The target was a type 1 periplasmic binding fold superfamily protein from Bacteroidota.

Target sequence: MKSNIIKFSFAAALATVSFTACKKDEVKTPEPVEQELITTVKLKVTRLDDMSVKTFMYKVENGFGSTTQGAVTIDSVILAANKEYNVEVELLNEKENPAEDVTKEVKEESNEHLFIYQSNPATGNGSIGFGMGNKDGNGNPLNQTIKFITASAGKGGLTVTLKHEPTNKAATTPDAAGGETDVEATFPVRLQ

Starting minibinder, 63 residues: QIKMDYTEIFDIFVEAARKAMKNNDEEAKEELRELLKYLEENPDKEYEYQREYMIKQIKKILA

The two are predicted to dock like this:
Amino acid sequence: MKSNIIKFSFAAALATVSFTACKKDEVKTPEPVEQELITTVKLKVTRLDDMSVKTFMYKVENGFGSTTQGAVTIDSVILAANKEYNVEVELLNEKENPAEDVTKEVKEESNEHLFIYQSNPATGNGSIGFGMGNKDGNGNPLNQTIKFITASAGKGGLTVTLKHEPTNKAATTPDAAGGETDVEATFPVRLQ
Amino acid sequence: QIKMDYTEIFDIFVEAARKAMKNNDEEAKEELRELLKYLEENPDKEYEYQREYMIKQIKKILA
Repeated sequence: MKSNIIKFSFAAALATVSFTACKKDEVKTPEPVEQELITTVKLKVTRLDDMSVKTFMYKVENGFGSTTQGAVTIDSVILAANKEYNVEVELLNEKENPAEDVTKEVKEESNEHLFIYQSNPATGNGSIGFGMGNKDGNGNPLNQTIKFITASAGKGGLTVTLKHEPTNKAATTPDAAGGETDVEATFPVRLQ
Repeated sequence: QIKMDYTEIFDIFVEAARKAMKNNDEEAKEELRELLKYLEENPDKEYEYQREYMIKQIKKILA
């Protein structure tokens, strides 16, 4: 029986013992490598008043889950201030040729995933608010697509987090969601 | 029954809407009309917000 119980118990034991194990056993037991190696987070952003499209990428040569990431390329998210956007997150494995569309797998397992978006600052100049997103197969949030609402001009940061097997699908922060983090990508933001 | 991915549906919408709004493109308006029919006939609980947004926007563009 291949089971989440084994992964969960092992992850829970690692989390419970991490305080002590960090000093005595630094070998992090890797989760089984599934087909979901992720090297690329792509934000496809559509401005809703004129249908113009921009794309922003966060690329990690060896993948987000790797112990040595390799080269990291991060686009700045440059958007107009005081606008609404539809945002679509795409996940790719560019180690494959042709590149593997990991988004498809996340959508197929939508009930076990949650995208979480955080703006820093949370409000004010340079911040991004978050509106309605798409749902999983149970009617809970997935947020693989979501509305962005840009505030006034300024600089900020955007963190996109993908959670695997969250225990709280209504969470708006990664810690509150529980589960495991598959992706954490922080983009510089400039609203102008 | 072939289910289109909503990523592809939204991309089709964006391109046709831009052409219709910017150029008053009659071919794009025809594509929007076909898309409107598809969206109205095919509810989707996972992408309900996007579906409702596209329906509303297409009707506005074609008005």

Every structure and binding outcome described here was computed rather than measured.

## Step 1: F10L+D11Y+A17M

All three changes fell in the binder's first helix, where F10 lay against target T46 and N86, D11 formed a salt bridge with target K44, and A17 touched target M51. Predicted binding was far worse than that of the starting sequence, which remained the working design. No reliable pose emerged. A smaller side chain at position 10 and the missing charge at 11 were both plausible causes.

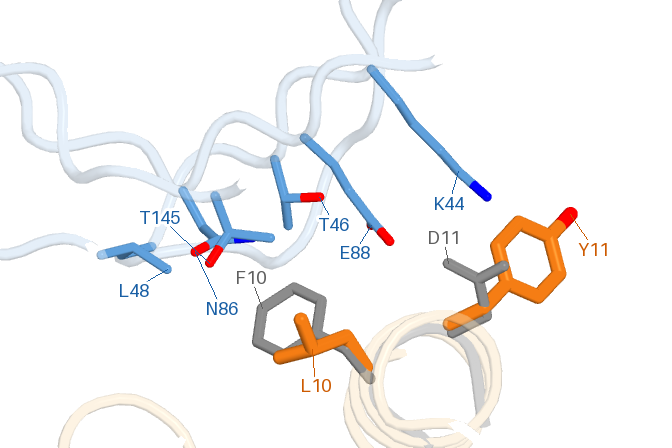
F10L and D11Y laid onto the earlier pose near target K44, T46, N86 and E88, with old side chains gray, new ones orange and target residues blue. Only one of the repeated predictions is pictured each time, with dashes for its possible hydrogen bonds; the text counts only contacts that most of the models share.

## Step 2: F10N+E46Y

Binder F10 rested on target T46 and N86, while E46, in a binder loop, made a main-chain hydrogen bond with target K135 and leaned on K135 and D136. The pair made for a much worse predicted binder. Y46 kept the main-chain bond, but N10 only grazed target N86, and binder R18 and Q50 lost hydrogen bonds. Asparagine probably could not replace the ring's broad nonpolar surface.

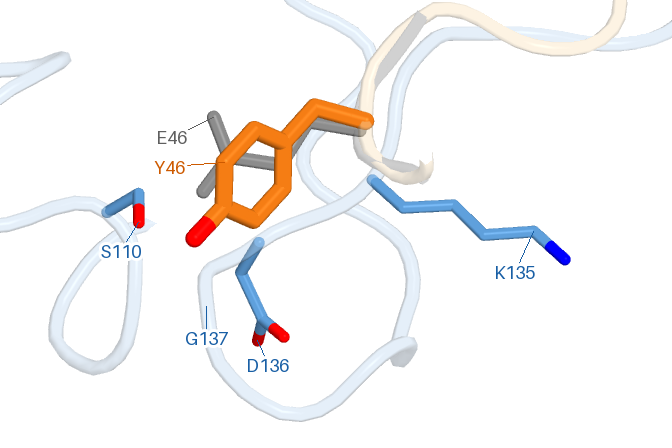
E46Y beside target K135, D136 and G137.

## Step 3: A17L+R18H

Both first-helix residues touched target M51, and R18 also hydrogen-bonded to its backbone. With these changes, modelled binding got far worse. L17 and H18 still met M51, and the histidine bonded to the backbone of target D50 instead. The contacts did not explain so large a drop.

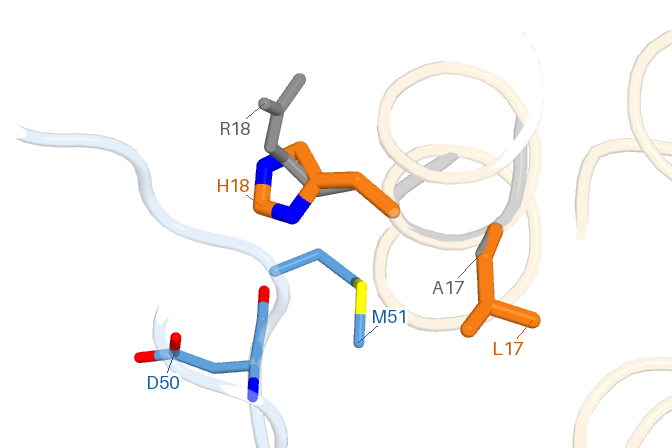
A17L and R18H near target D50 and M51, with the old binder laid onto the new pose.

## Step 4: T7Y+F10N+K45E

In the first helix, T7 hydrogen-bonded to target E88 and K107, and F10 covered target T46 and N86. Binder loop residue K45 only brushed target K135. With these changes, the complex was expected to be much less stable. The binder could not be placed with confidence. Tyrosine carries its hydroxyl much farther out than threonine, so it probably missed T7's partners, compounding the loss of the ring at 10.

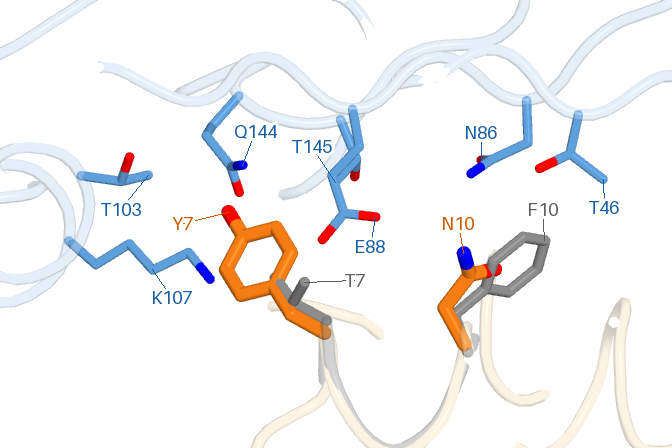
T7Y and F10N on the earlier pose, near target T46, N86, E88 and K107.

## Step 5: T7P+V14I+R18D

Along the first helix, T7 bonded to target E88 and K107, V14 sat against target T46 and M51, and R18 held the backbone of M51. Computed binding fell far below that of the working design, and no convincing pose remained. Proline has no hydroxyl to offer, and aspartate would bring a negative charge near target D49 and D50. Either could have contributed.

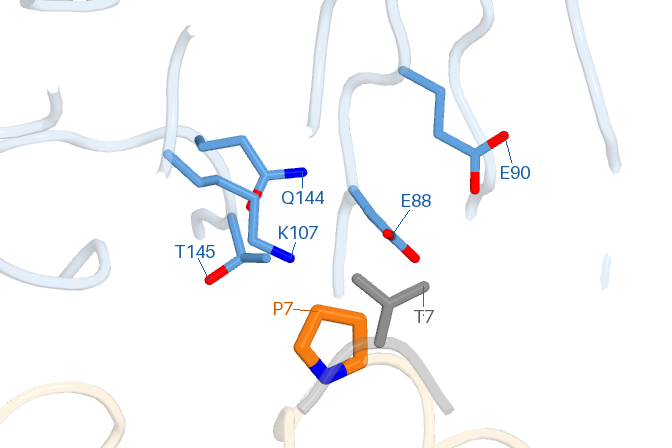
T7P near target E88, E90 and K107.

## Step 6: F10Q+K45E+E46Y

Binder F10 contacted target T46 and N86. In the binder's loop, K45 skimmed target K135 and E46 paired with its backbone. Together the changes made for a far worse binder in the prediction. Q10 hydrogen-bonded to target N86 and Y46 preserved the backbone pairing, while binder Q50 switched from target N86 to T145 and binder R18 lost its hydrogen bond. A polar contact at 10 may have been poor compensation for aromatic packing, though the loop changes could also have mattered.

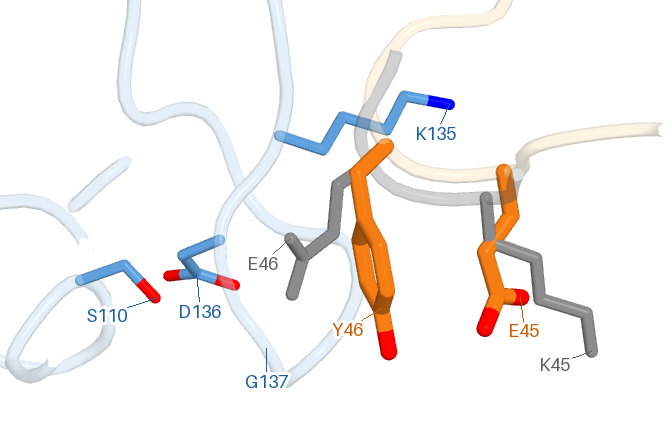
K45E and E46Y beside target K135, D136 and G137.

## Step 7: F10L+F13W+Y47R

Three binder aromatics changed: first-helix F10 on target T46 and N86, nearby F13 on target M51, and loop residue Y47, which lay against target N134 and hydrogen-bonded to it. Here, predicted binding got much worse. With no trustworthy pose, the cause stayed uncertain, but reshaping three packing surfaces at once probably spoiled the fit.

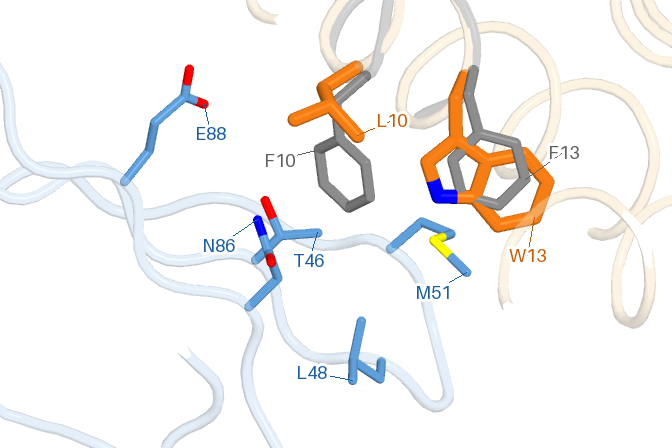
F10L and F13W on the earlier pose, near target T46, L48, M51 and N86.

## Step 8: Y49N+Y53R

In the binder's third helix, Y49 rested on target M132, while Y53 lay against target L48 and bonded to its backbone. Given these replacements, the modelled complex was far less stable. It had no well-defined pose. Methionine and leucine offer nonpolar surfaces, which likely suited the rings better than a short amide or a charged arginine.

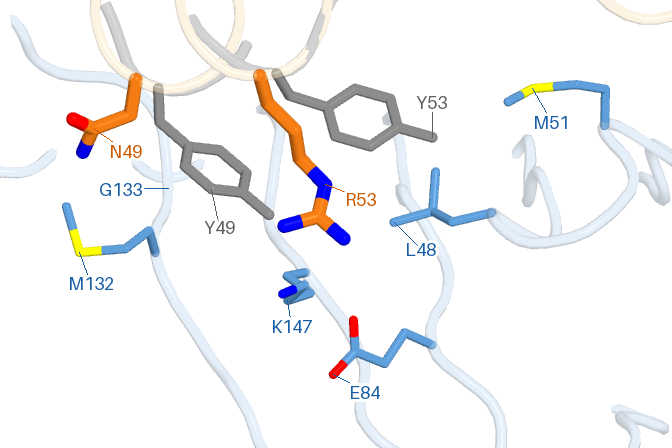
Y49N and Y53R on the earlier pose, near target L48, M51, M132 and K147.

## Step 9: T7W+D11Y+V14Q

These positions ran along one face of the first helix, with T7 bonding to target E88 and K107, D11 pairing with target K44, and V14 touching target T46 and M51. Binding was predicted to be far weaker than that of the working design. No dependable pose was found. Bulky rings in place of two short polar side chains probably disrupted the pairing with this charged patch.

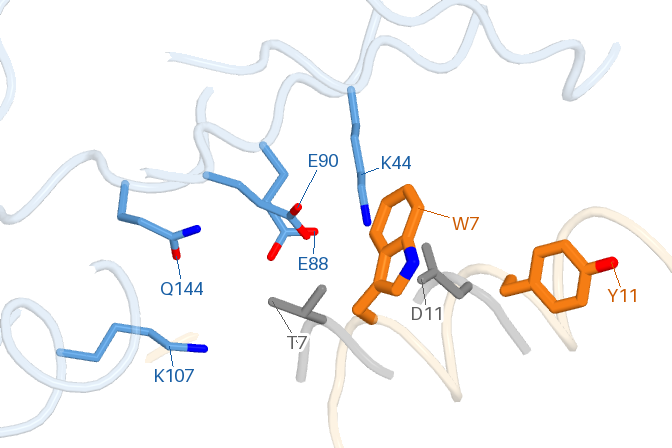
T7W and D11Y near target K44, E88, E90 and K107.

## Step 10: F13Y+E46D+Y47S

First-helix F13 touched target M51. In the loop, E46 lay along target K135 and D136, and Y47 engaged target N134. The combination made for a much poorer computed binder. The pose shifted, and although Y13 kept its contact and D46 its backbone bond, D46 no longer rested on D136 and S47 hardly reached N134. Shortening both loop side chains likely removed useful packing.

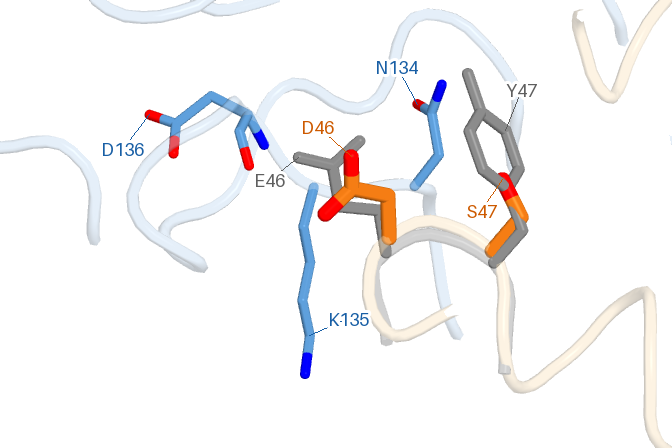
E46D and Y47S near target N134, K135 and D136, with the old binder laid onto the new pose.

## Step 11: E46Q

Binder loop residue E46 paired backbone to backbone with target K135 and lay against both K135 and D136. With this single change, predicted binding got better, and the variant became the working design. Q46 kept those contacts and added a hydrogen bond to the K135 backbone. Glutamine has glutamate's reach but can donate a hydrogen bond, which probably explained the gain. Removing a negative charge beside target D136 may have helped too.

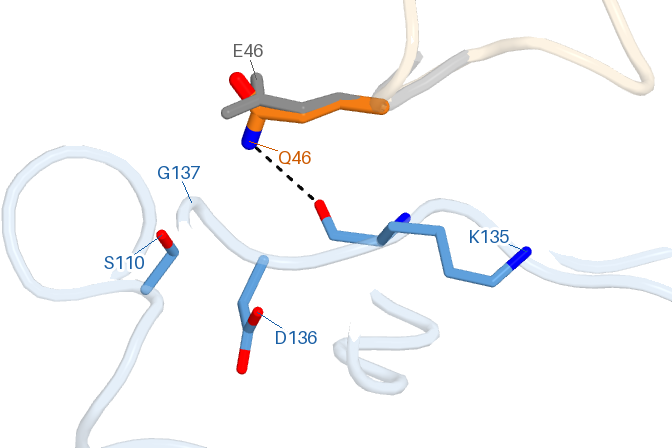
E46Q near target K135, D136 and G137, with the old binder laid onto the new pose.

## Step 12: V14A+Q57K

V14, in the first helix, contacted target T46 and M51, whereas Q57, in the third, scarcely reached M51. With both changes, the complex was predicted to be more stable, so they joined E46Q in the working design. A14 kept only the M51 contact, K57 settled against M51, and binder M21 reached target D50, although binder A17 lost its packing and R18 its hydrogen bond. Lysine's long aliphatic stem may have suited the methionine, and its charge the nearby aspartates, but neither change was tested alone.

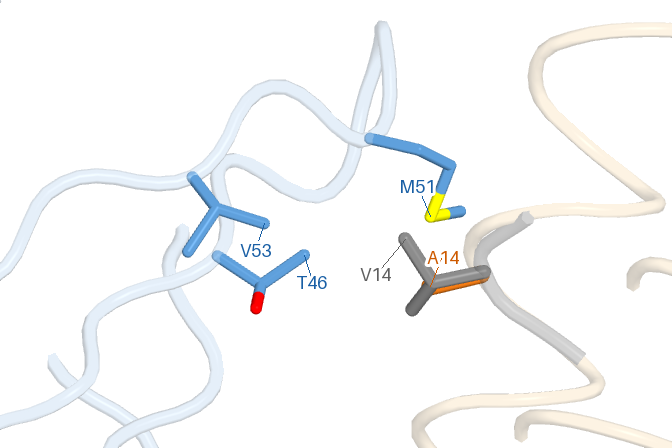
V14A near target T46, M51 and V53.

## Step 13: D5K+Q46F+Y53R

D5, ahead of the first helix, formed a salt bridge with target K107. Binder Q46 and Y53 hydrogen-bonded to the backbones of target K135 and L48, respectively. Modelled binding was far worse than that of the working design, with no credible pose. Lysine at 5 would face a like charge, phenylalanine at 46 could not make the amide's bond, and position 53 lost its ring, so all three were suspects.

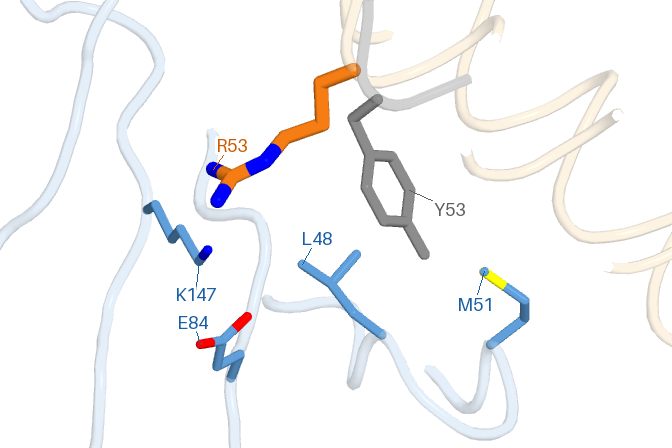
Y53R on the earlier pose, near target L48, M51, E84 and K147.

## Step 14: K57R

Third-helix K57 lay against target M51. Arginine there made for a worse predicted binder, and lysine stayed. R57 retained the M51 contact and even gained a hydrogen bond to the backbone of target D49, while binder D11 came close to the like-charged target E88. That repulsion may have counted, but the contacts gave no clear explanation.

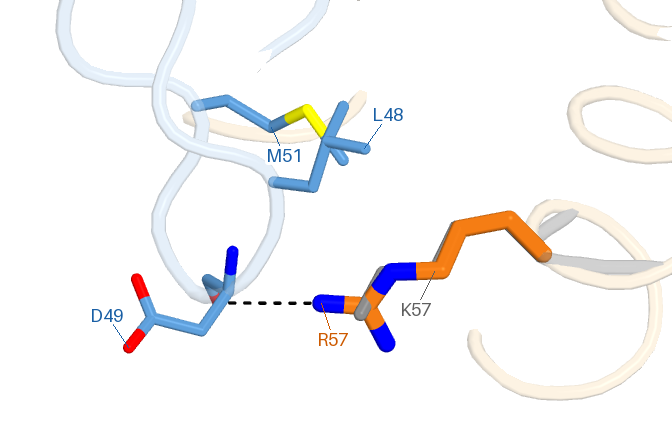
K57R near target L48, D49 and M51, with the old binder laid onto the new pose.

## Step 15: F13I+A14G

Both first-helix residues rested on target M51. For this pair, computed binding got far worse. The binder shifted, I13 made no lasting contact, G14 only grazed M51, and binder Y49 lost contacts with target G133, N134 and T145. New hydrogen bonds elsewhere apparently did not offset the thinner cover over the methionine, and glycine may also have loosened the helix.

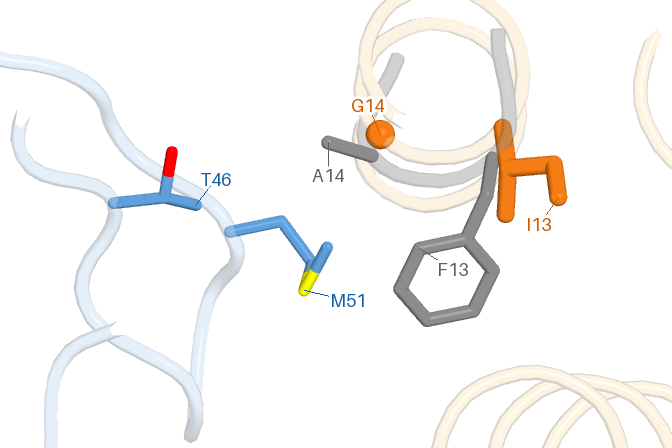
F13I and A14G near target T46 and M51.

## Step 16: R18S+K57G

R18 and K57 reached target M51 from the binder's first and third helices. Once both were replaced, the complex was expected to be far less stable. S18 just brushed target D50 and M51, G57 had no persistent contact, and binder M21 came away from D50. The likely cost was the loss of long side chains around M51, along with their positive charges near the target's acidic loop.

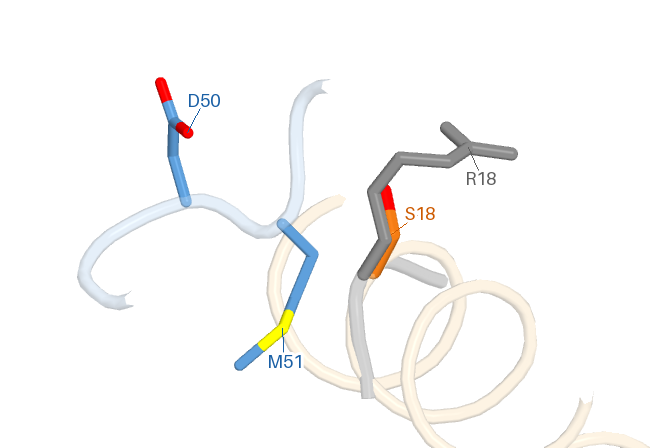
R18S near target D50 and M51.

## Step 17: F10M+Y47H+Y49F

Binder F10 sat on target T46 and N86, and Y47 on target N134. In the working design, third-helix Y49 spread across target M132, G133, N134 and T145, hydrogen-bonding to T145 and the I146 backbone. Predicted binding ended up far below that of the working design. M10 and H47 kept their predecessors' partners, but F49 touched only M132. That pointed to the missing hydroxyl, though the other changes could have shared the blame.

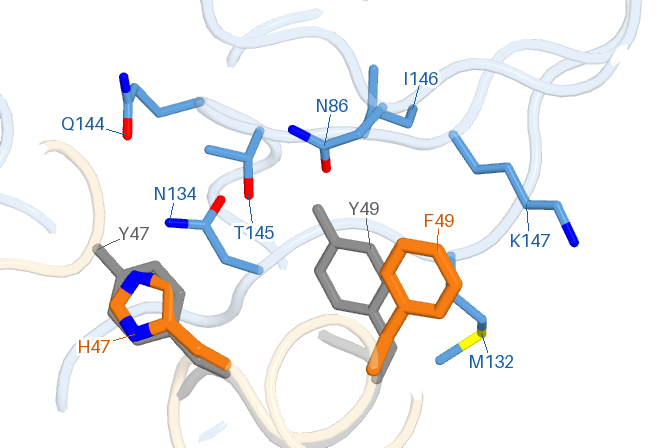
Y47H and Y49F near target M132, N134, T145 and I146.

## Step 18: F10W+N24G+E31K

First-helix F10 lay on target T46 and N86. Binder N24, in a loop, and E31, in the second helix, had no consistent contact with the target. These changes made for a better predicted binder, and all were kept. W10 preserved the old packing, reached target L48 and hydrogen-bonded to T46, while G24 and K31 still made no regular contact. The indole, a larger aromatic surface with its own hydrogen-bond donor, was a plausible contributor, but its effect was not separated from theirs.

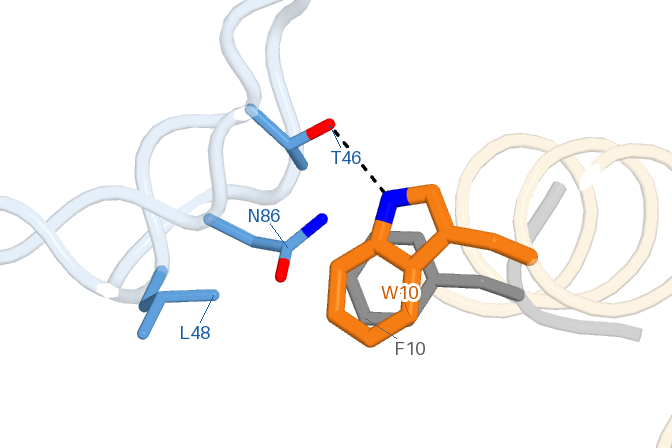
F10W near target T46, L48 and N86.

## The final design

The best design carried F10W+V14A+N24G+E31K+E46Q+Q57K. It was predicted to bind far better than the start, with a confidently modelled interface.

Final sequence: QIKMDYTEIWDIFAEAARKAMKNGDEEAKEKLRELLKYLEENPDKQYEYQREYMIKKIKKILA

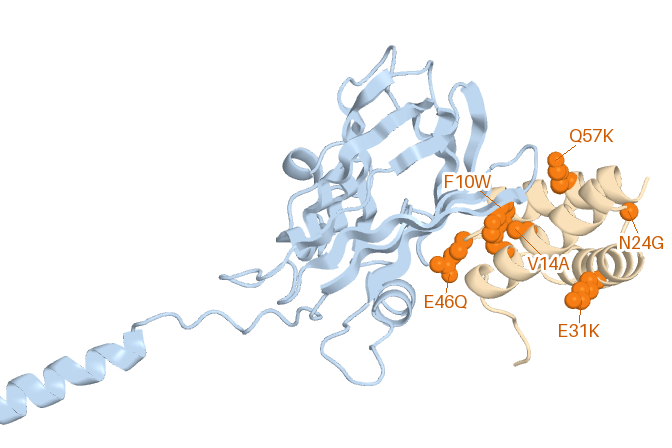
The whole final complex, with the target pale blue, the binder pale orange and side chains that differ from the start as orange spheres.

## What the predictions favored

The predictions favored a large aromatic at binder position 10, over target T46, L48 and N86, with tryptophan in the best design. Every variant with leucine, methionine, asparagine or glutamine there fared much worse, although each carried other changes. Beside it, short polar side chains matched the target's charged patch: binder D5 with K107, T7 with E88 and K107, and D11 with K44.

Around target L48 and M51, the preferred binder had rings at 13 and 53, alanines at 14 and 17, and long, positive side chains at 18 and 57. Lysine did better than arginine at 57 in a direct comparison.

Along the target stretch from M132 to G137, predicted binding was best with glutamine at binder position 46, the only gain traced to a single change, and tyrosines at 47 and 49. The hydrogen bonds of Y49 varied between models, whereas its contact with target M132 persisted. Binder Q50 added packing against target T145.

The predictions argued against bulky rings at binder positions 7 and 11, proline at 7, charge reversal at 5 or 18, arginine at 53, and cutting interface side chains back to serine or glycine. Those warnings all came from combined changes, so they pointed to a general preference: keep the aromatic packing and the charge pairs, and add hydrogen bonds with side chains that preserve the existing fit.